Researcher: How does a nanobody grip a surface that mixes charged helical side chains with a loop offering nonpolar groups and bare backbone? That is the problem posed by this NIPSNAP family protein from Actinomycetes.

The target: MITCVVDYTIDAAKVAEFERFAQRWIELVNEHGGTHHGYFLPSEGASDKALALFSFPSLAAYEEYRQLFGVHPDFVAADKIRDDSGCVLRYERSFMRPLLPD

The starting nanobody: QVQLQESGGGLVQAGGSLRLSCAASGNSLSIAGAGWYRQAPGKEREFVAGILKSSTYYADSVKGRFTISRDNAKNTVYLQMNSLKPEDTAVYYCAANLTGDFTSYWGQGTQVTVSS

Modelled complex:
């Protein structure tokens, strides 16, 4: 199992728009072969940082999932939330081996 | 260098047909998934059709009139456009995801003009 960690820098004035974007992507990951562990939004400290974690059985499974981007209408619609609002300023993806509590 | 090349655009009368092609060239990997988008002047780019393996997807405005297909041997995706209307006038773009690559690629676009 591999976990994708996405580190977002968001527009602090558009957290509500980012939440709508995040809700859609939680659903899409869960519907299309992944397990979403959630989004983590600003609370105390930095006002413009967010984190998302989701897992796939392998990088190969993630590659198959990536083939939906820009092709499947639900994925196109989810990206439009970000693109229309400008809520995501930048992001960085990392793929990590999970170590979860018993 | 990977390039997507659209072809088959042109001028056609309302009710007519065109077939667009999108071929990957260069040292390109196989097309895994692909989509067609269009943009009319002064409007946002919109999704038209998508294909992944055997699954196809269509915007409501083109269902029943347009058919997306692929030829894996030629590494090419097609858009058959029938019963064309003046509102289908736009620049049509191909986008594709290639096997083993996490980057999506776009073509330069091909003009489709439907006269009344």
């Amino acid at each position: 199992m591999i976990t994708c960690v996405v580190d977002y820098t968001i527009d602090a004035a558009k957290v509500a728009e980012f939440e709508r974007f995040a809700q859609r992507w939680i659903e899409l990951v869960n519907e299309h072969g992944g397990t979403h562990h959630g989004y983590f939004l600003p609370s105390e400290g930095a006002s413009d940082k967010a984190l998302a974690l989701f897992s796939f059985p392998s990088l190969a499974a993630y590659e198959e999932y990536r083939q939906l981007f820009g092709v499947h209408p639900d994925f196109v619609a989810a990206d439009k939330i970000r693109d229309d609002s400008g809520c995501v300023l930048r992001y960085e993806r990392s793929f990590m081996r999970p170590l979860l509590p018993d | 260098q990977v390039q997507l090349q659209e072809s088959g655009g042109g001028l056609v009368q309302a009710g007519g047909s065109l077939r667009l092609s999108c071929a990957a060239s260069g040292n390109s990997l196989s097309i895994a998934g692909a989509g067609w988008y269009r943009q009319a002047p002064g409007k946002e780019r919109e999704f038209v059709a998508g294909i992944l393996k055997s699954s196809t997807y269509y915007a409501d405005s083109v269902k029943g009139r347009f058919t997306i297909s692929r030829d894996n041997a030629k590494n090419t995706v097609y858009l058959q456009m029938n019963s064309l209307k003046p509102e289908d006038t736009a620049v049509y773009y191909c986008a594709a995801n290639l096997t083993g690559d996490f980057t999506s690629y776009w073509g330069q676009g091909t003009q489709v003009t439907v006269s009344s």

Modeller: Every structure and binding effect here is computed, and would need confirming by experiment. Numbering runs sequentially along each chain, with no antibody scheme. At the start, the binder's CDR3 lies along target E63, R66 and Q67, while CDR2 and the framework cover the target loop from F69 to H72 and the helix after it.

Researcher: The first round is G35R+D101A. Binder G35, in CDR1, grazes target V71, and D101, in CDR3, grazes target E63. Do you expect this to push affinity up or down?

Modeller: Down, in the prediction, and no reliable pose emerges. Arginine may be too large for a glycine's place, but the removal of the aspartate could also matter. The starting design remains the running best.

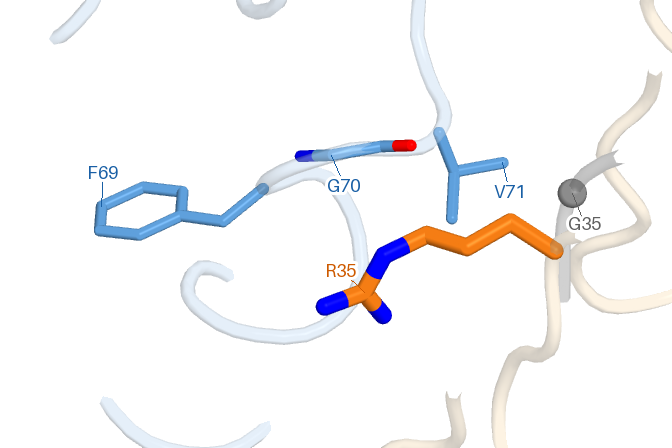
G35R beside target F69, G70 and V71, with the old side chain in gray, the new in orange and target residues in blue. Only one of the repeated predictions is pictured each time, with dashes for its possible hydrogen bonds; the text goes by what most predictions agree on, which may be fewer bonds.

Researcher: Next is T99R+G100N, in CDR3. T99 only brushes target E63, and G100 hydrogen-bonds to it through the backbone. Would one anticipate weaker binding than with the running best?

Modeller: No, better binding is predicted. R99 forms a salt bridge with target E64, N100 keeps the backbone bond, and binder N97 gains a hydrogen bond to target R66. A positive charge plausibly suits this acidic stretch, though neither mutation is tested alone. Both carry forward.

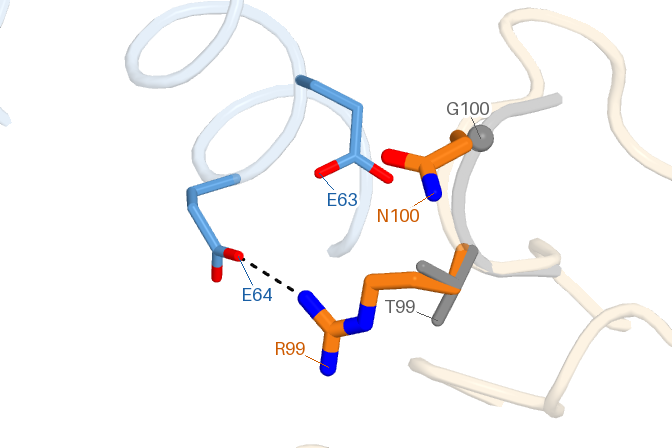
T99R+G100N with target E63 and E64.

Researcher: In G33R+R99Y, CDR1's G33 lightly touches target Q67 and V71, and R99 has that salt bridge. How does the variant stack up against the running best?

Modeller: Far behind in predicted binding, with no dependable pose. Tyrosine cannot replace the charge pairing with E64, and arginine may crowd position 33. Either could be responsible.

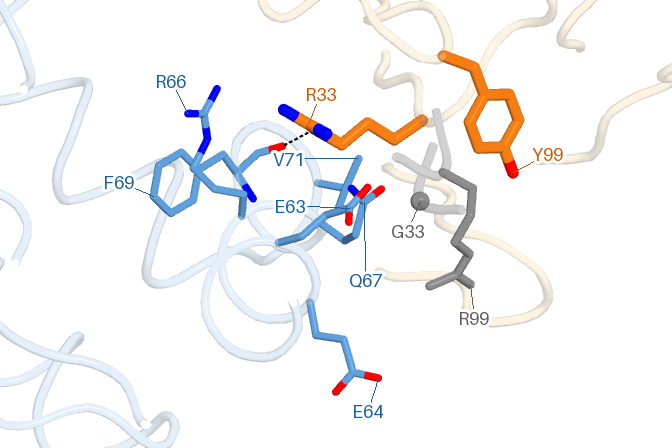
G33R+R99Y near target E63, E64, Q67 and V71.

Researcher: Take G35L alone, where the glycine just reaches target G70 and V71. Does it reduce binding?

Modeller: Yes, sharply, according to the prediction, which finds no convincing placement. Since this is a single mutation, I infer that position 35 has little room for a large side chain, even a nonpolar one beside a valine.

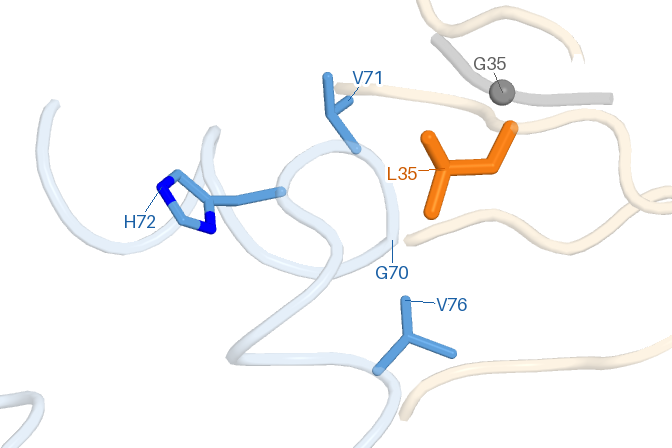
G35L with target G70, V71, H72 and V76.

Researcher: Binder Y57, in CDR2, rests against target V71, H72 and P73. What is the net effect of Y57S?

Modeller: A large predicted loss, and the pose becomes uncertain. Serine keeps a hydroxyl but gives up the ring, so the broad face covering those three residues is probably what counts.

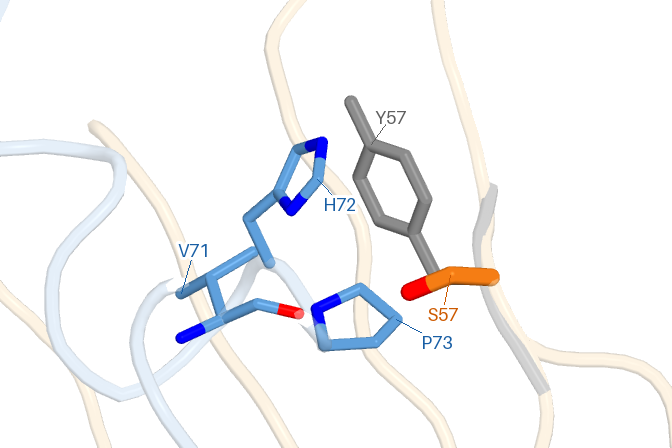
Y57S laid onto the earlier design's pose, by target V71, H72 and P73.

Researcher: Now N97I+F102L, in CDR3. N97 hydrogen-bonds to target R66 and the backbone of Q67 and F69, and leans on Q67. F102 packs against target Y62 and E63, with a backbone bond to R66. In your opinion, does affinity rise or fall?

Modeller: It is predicted to fall steeply, without a trustworthy pose. Isoleucine's side chain cannot make the hydrogen bonds an amide can, which is a plausible cause, but this pair cannot separate it from the leucine's effect.

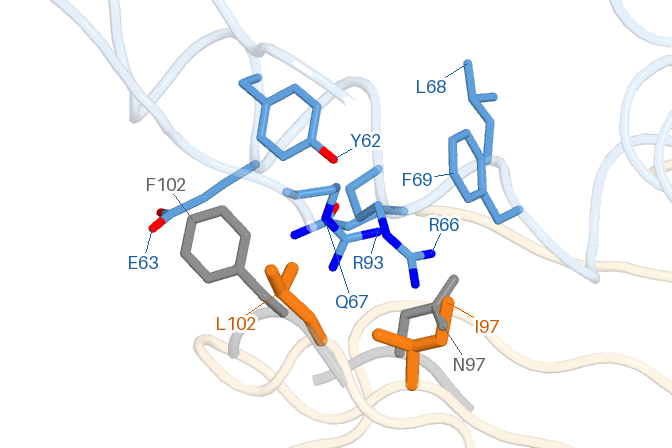
N97I+F102L among target Y62, E63, R66, Q67 and F69.

Researcher: G35E+F102L changes the glycine beside target G70 and V71, and the phenylalanine against Y62 and E63. Should we anticipate poorer binding?

Modeller: Yes, much poorer binding is anticipated, and the complex is not confidently placed. Positive, nonpolar and negative replacements at 35 have all appeared in weaker designs, which suggests a limit on space. The leucine's contribution remains unknown.

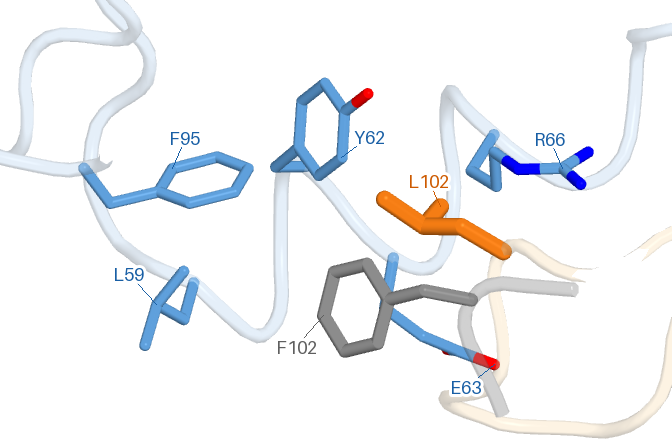
F102L laid onto the earlier design's pose, near target L59, Y62, E63, R66 and F95.

Researcher: With G33L+L52S, G33 skims target Q67 and V71, while CDR2's L52 packs against Q67 and L68. How does that compare with the running best?

Modeller: It is predicted to bind less well, and has no reliable pose. Added bulk at 33 could obstruct the approach, or serine could leave L68 uncovered.

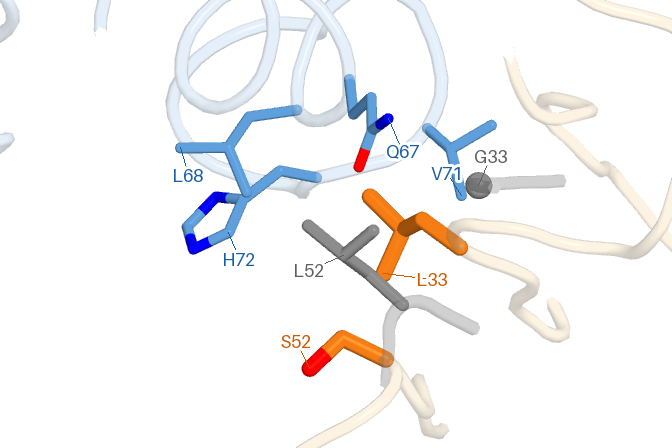
G33L+L52S with target Q67, L68, V71 and H72.

Researcher: Consider Y57V+S104L. Y57 covers target V71, H72 and P73, and CDR3's S104 hydrogen-bonds to target R66. Is binding reduced?

Modeller: Yes, greatly in the prediction, with no clear docking arrangement. Valine is nonpolar but probably too short to replace the ring, and leucine lacks the serine's hydroxyl. The two effects cannot be separated.

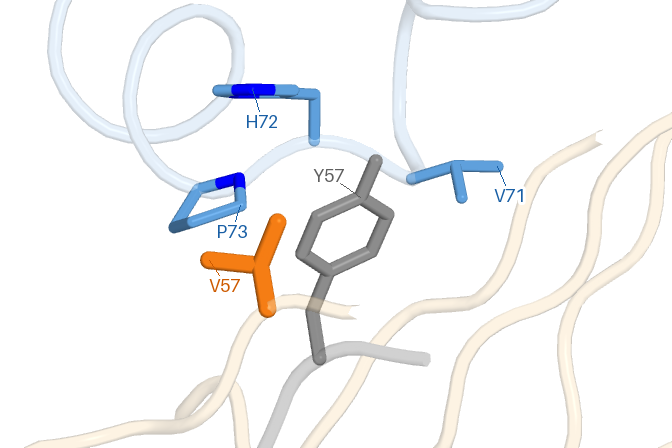
Y57V beside target V71, H72 and P73.

Researcher: G33E+F102V alters the glycine near target Q67 and V71, and the ring lying on Y62 and E63. What is the net effect?

Modeller: A heavy loss of predicted binding, again with no credible pose. Glutamate may not fit at 33, and valine may reach too little of the surface around Y62. Crowding at 33 would fit all three replacements there, although each comes with another mutation.

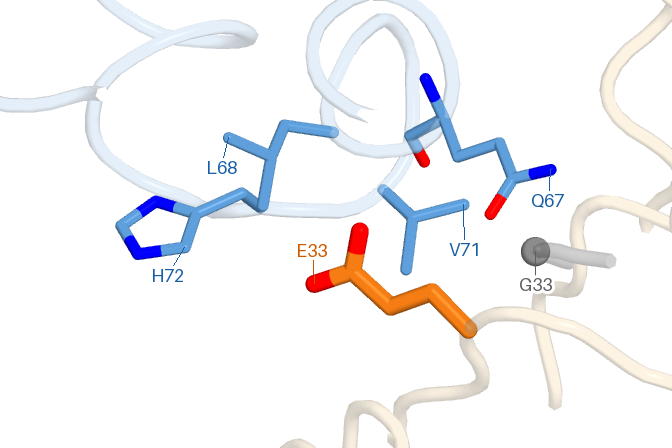
G33E near target Q67, L68, V71 and H72.

Researcher: What about Y57T, replacing the tyrosine over target V71, H72 and P73? Up or down?

Modeller: Far down in predicted affinity, with the pose unresolved. Threonine offers a hydroxyl and a methyl group, yet like serine and valine it seems too small to span this patch.

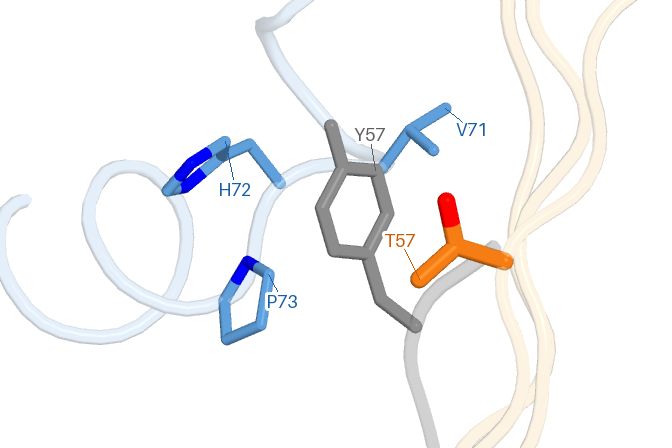
Y57T with target V71, H72 and P73.

Researcher: Y57W changes the same tyrosine, over the same three residues. Would you expect weaker binding than with the running best?

Modeller: No, stronger binding is expected. W57 contacts the same trio, and binder G33 gains a backbone hydrogen bond to target Q67. The larger indole probably covers the patch more fully, and may settle CDR1 closer to the target. Y57W joins T99R+G100N in the running best.

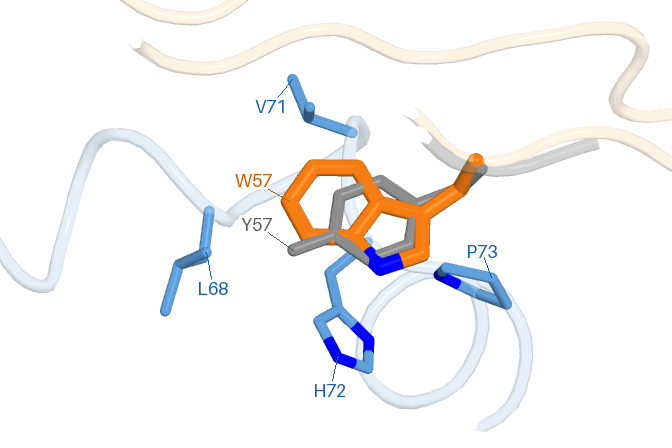
Y57W with target L68, V71, H72 and P73.

Researcher: CDR2's I51 makes only glancing contact with target V71. How does I51S stack up?

Modeller: Roughly level in predicted binding. Serine touches V71 just as lightly, so this side chain appears to contribute little to the interface. The running best keeps isoleucine.

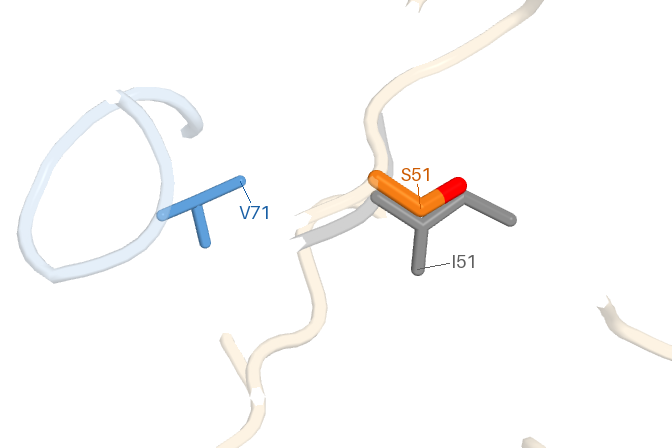
I51S beside target V71.

Researcher: In A34F+T103F, CDR1's A34 is at the edge of contact with target V71, as CDR3's T103 is with target R66. Does the pair reduce binding?

Modeller: Yes, the prediction is weaker. Neither new ring makes more than slight contact. Binder F102 gains packing against R66, but G33 loses its bond to Q67, N97 stops packing on Q67, and R99 loses a salt bridge that it makes with target E63 in the running best. The added bulk may shift the loops while offering little in return.

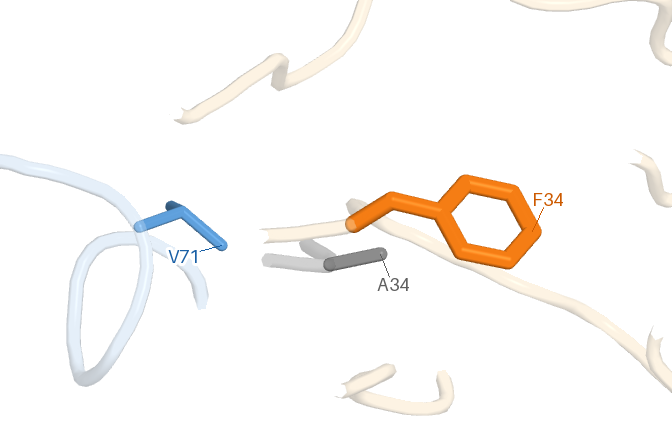
A34F near target V71.

Researcher: Then L52Y+F102L. L52 lies against target Q67 and L68. F102 now contacts target L59, Y62, E63 and F95, with its backbone bond to R66. What is the net effect?

Modeller: A net gain in predicted binding. Y52 keeps both packing contacts and adds a hydrogen bond to target E64. L102 retains Y62, F95 and the backbone bond but lets go of L59 and E63, and R99 loses its bridge to E63. Tyrosine plausibly helps by combining a nonpolar face with a hydroxyl, though neither mutation is isolated. Leucine is evidently tolerated at 102 here, which points to N97I and G35E as the likelier problems earlier. Both mutations carry forward.

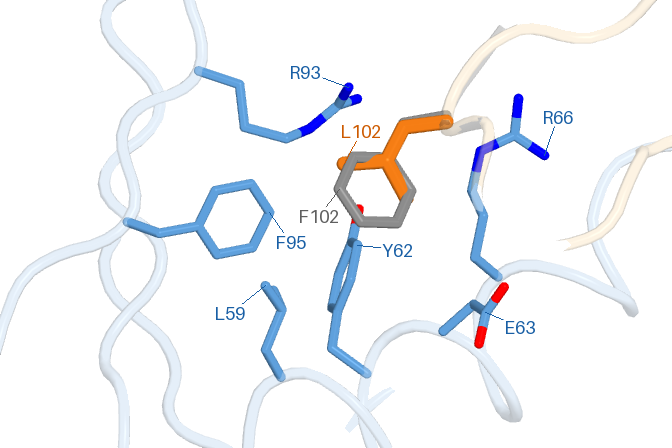
F102L among target L59, Y62, E63, R66 and F95.

Researcher: K53R+W57F changes two CDR2 residues. K53 forms a salt bridge with target E64, and W57 lies over V71, H72 and P73. Which way do you think affinity moves?

Modeller: Steeply down, in the prediction. R53 keeps the salt bridge and F57 touches the same three residues, while G33 loses its bond to Q67. The contacts hardly explain so large a drop. The smaller ring may matter, but so may the arginine, and neither is kept.

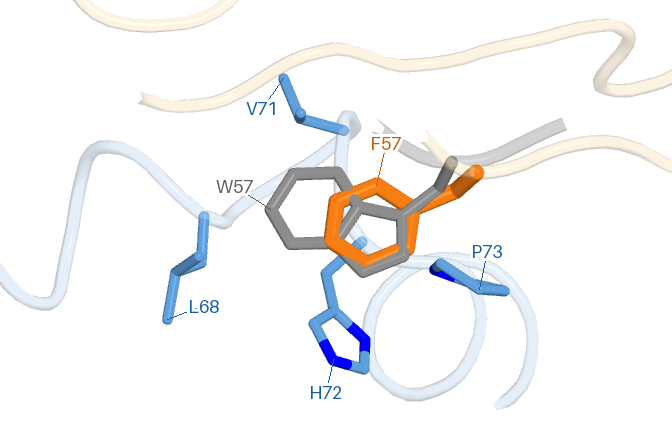
W57F with target L68, V71, H72 and P73.

Researcher: Which design is best overall?

Modeller: The one carrying L52Y+Y57W+T99R+G100N+F102L. It is predicted to bind far better than the start, with moderate confidence in its interface.

Its sequence: QVQLQESGGGLVQAGGSLRLSCAASGNSLSIAGAGWYRQAPGKEREFVAGIYKSSTWYADSVKGRFTISRDNAKNTVYLQMNSLKPEDTAVYYCAANLRNDLTSYWGQGTQVTVSS

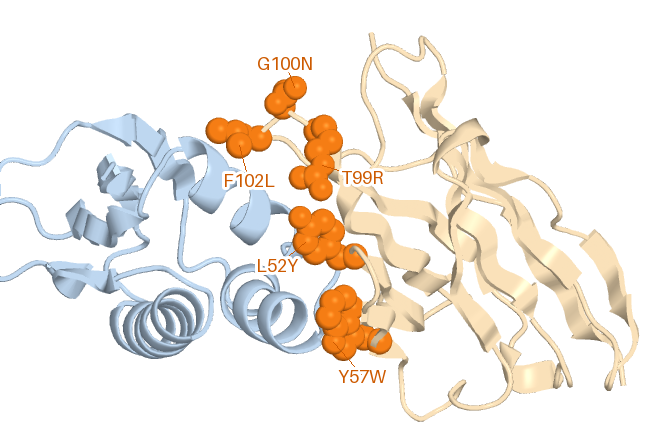
The whole final complex, with the target pale blue, the binder pale orange and side chains that differ from the start as orange spheres.

Researcher: So what does this target want from a binder?

Modeller: The predictions favor a large aromatic at binder 57 over target V71, H72 and P73, with tryptophan the best of those tried. Around target E64, the favored design offers positive charges from K53 and R99, plus a hydrogen bond from Y52, which also packs against Q67 and L68. It keeps polar N97 and S104 for target R66, with N97 also bonding to the backbone of Q67 and F69, and it sets a sizeable nonpolar residue at 102 against target Y62 and F95. Framework Y37, F47 and E44 hold target G70, V71, V76 and K80 between them, though no round tests them.

The predictions argue against small side chains at 57 and bulk in place of G35. On less direct evidence, they also favor keeping G33, preserving the hydrogen bonds at 97 and avoiding extra rings at 34 and 103. A light contact need not mean spare room: here the glycines probably let the binder sit close to the target.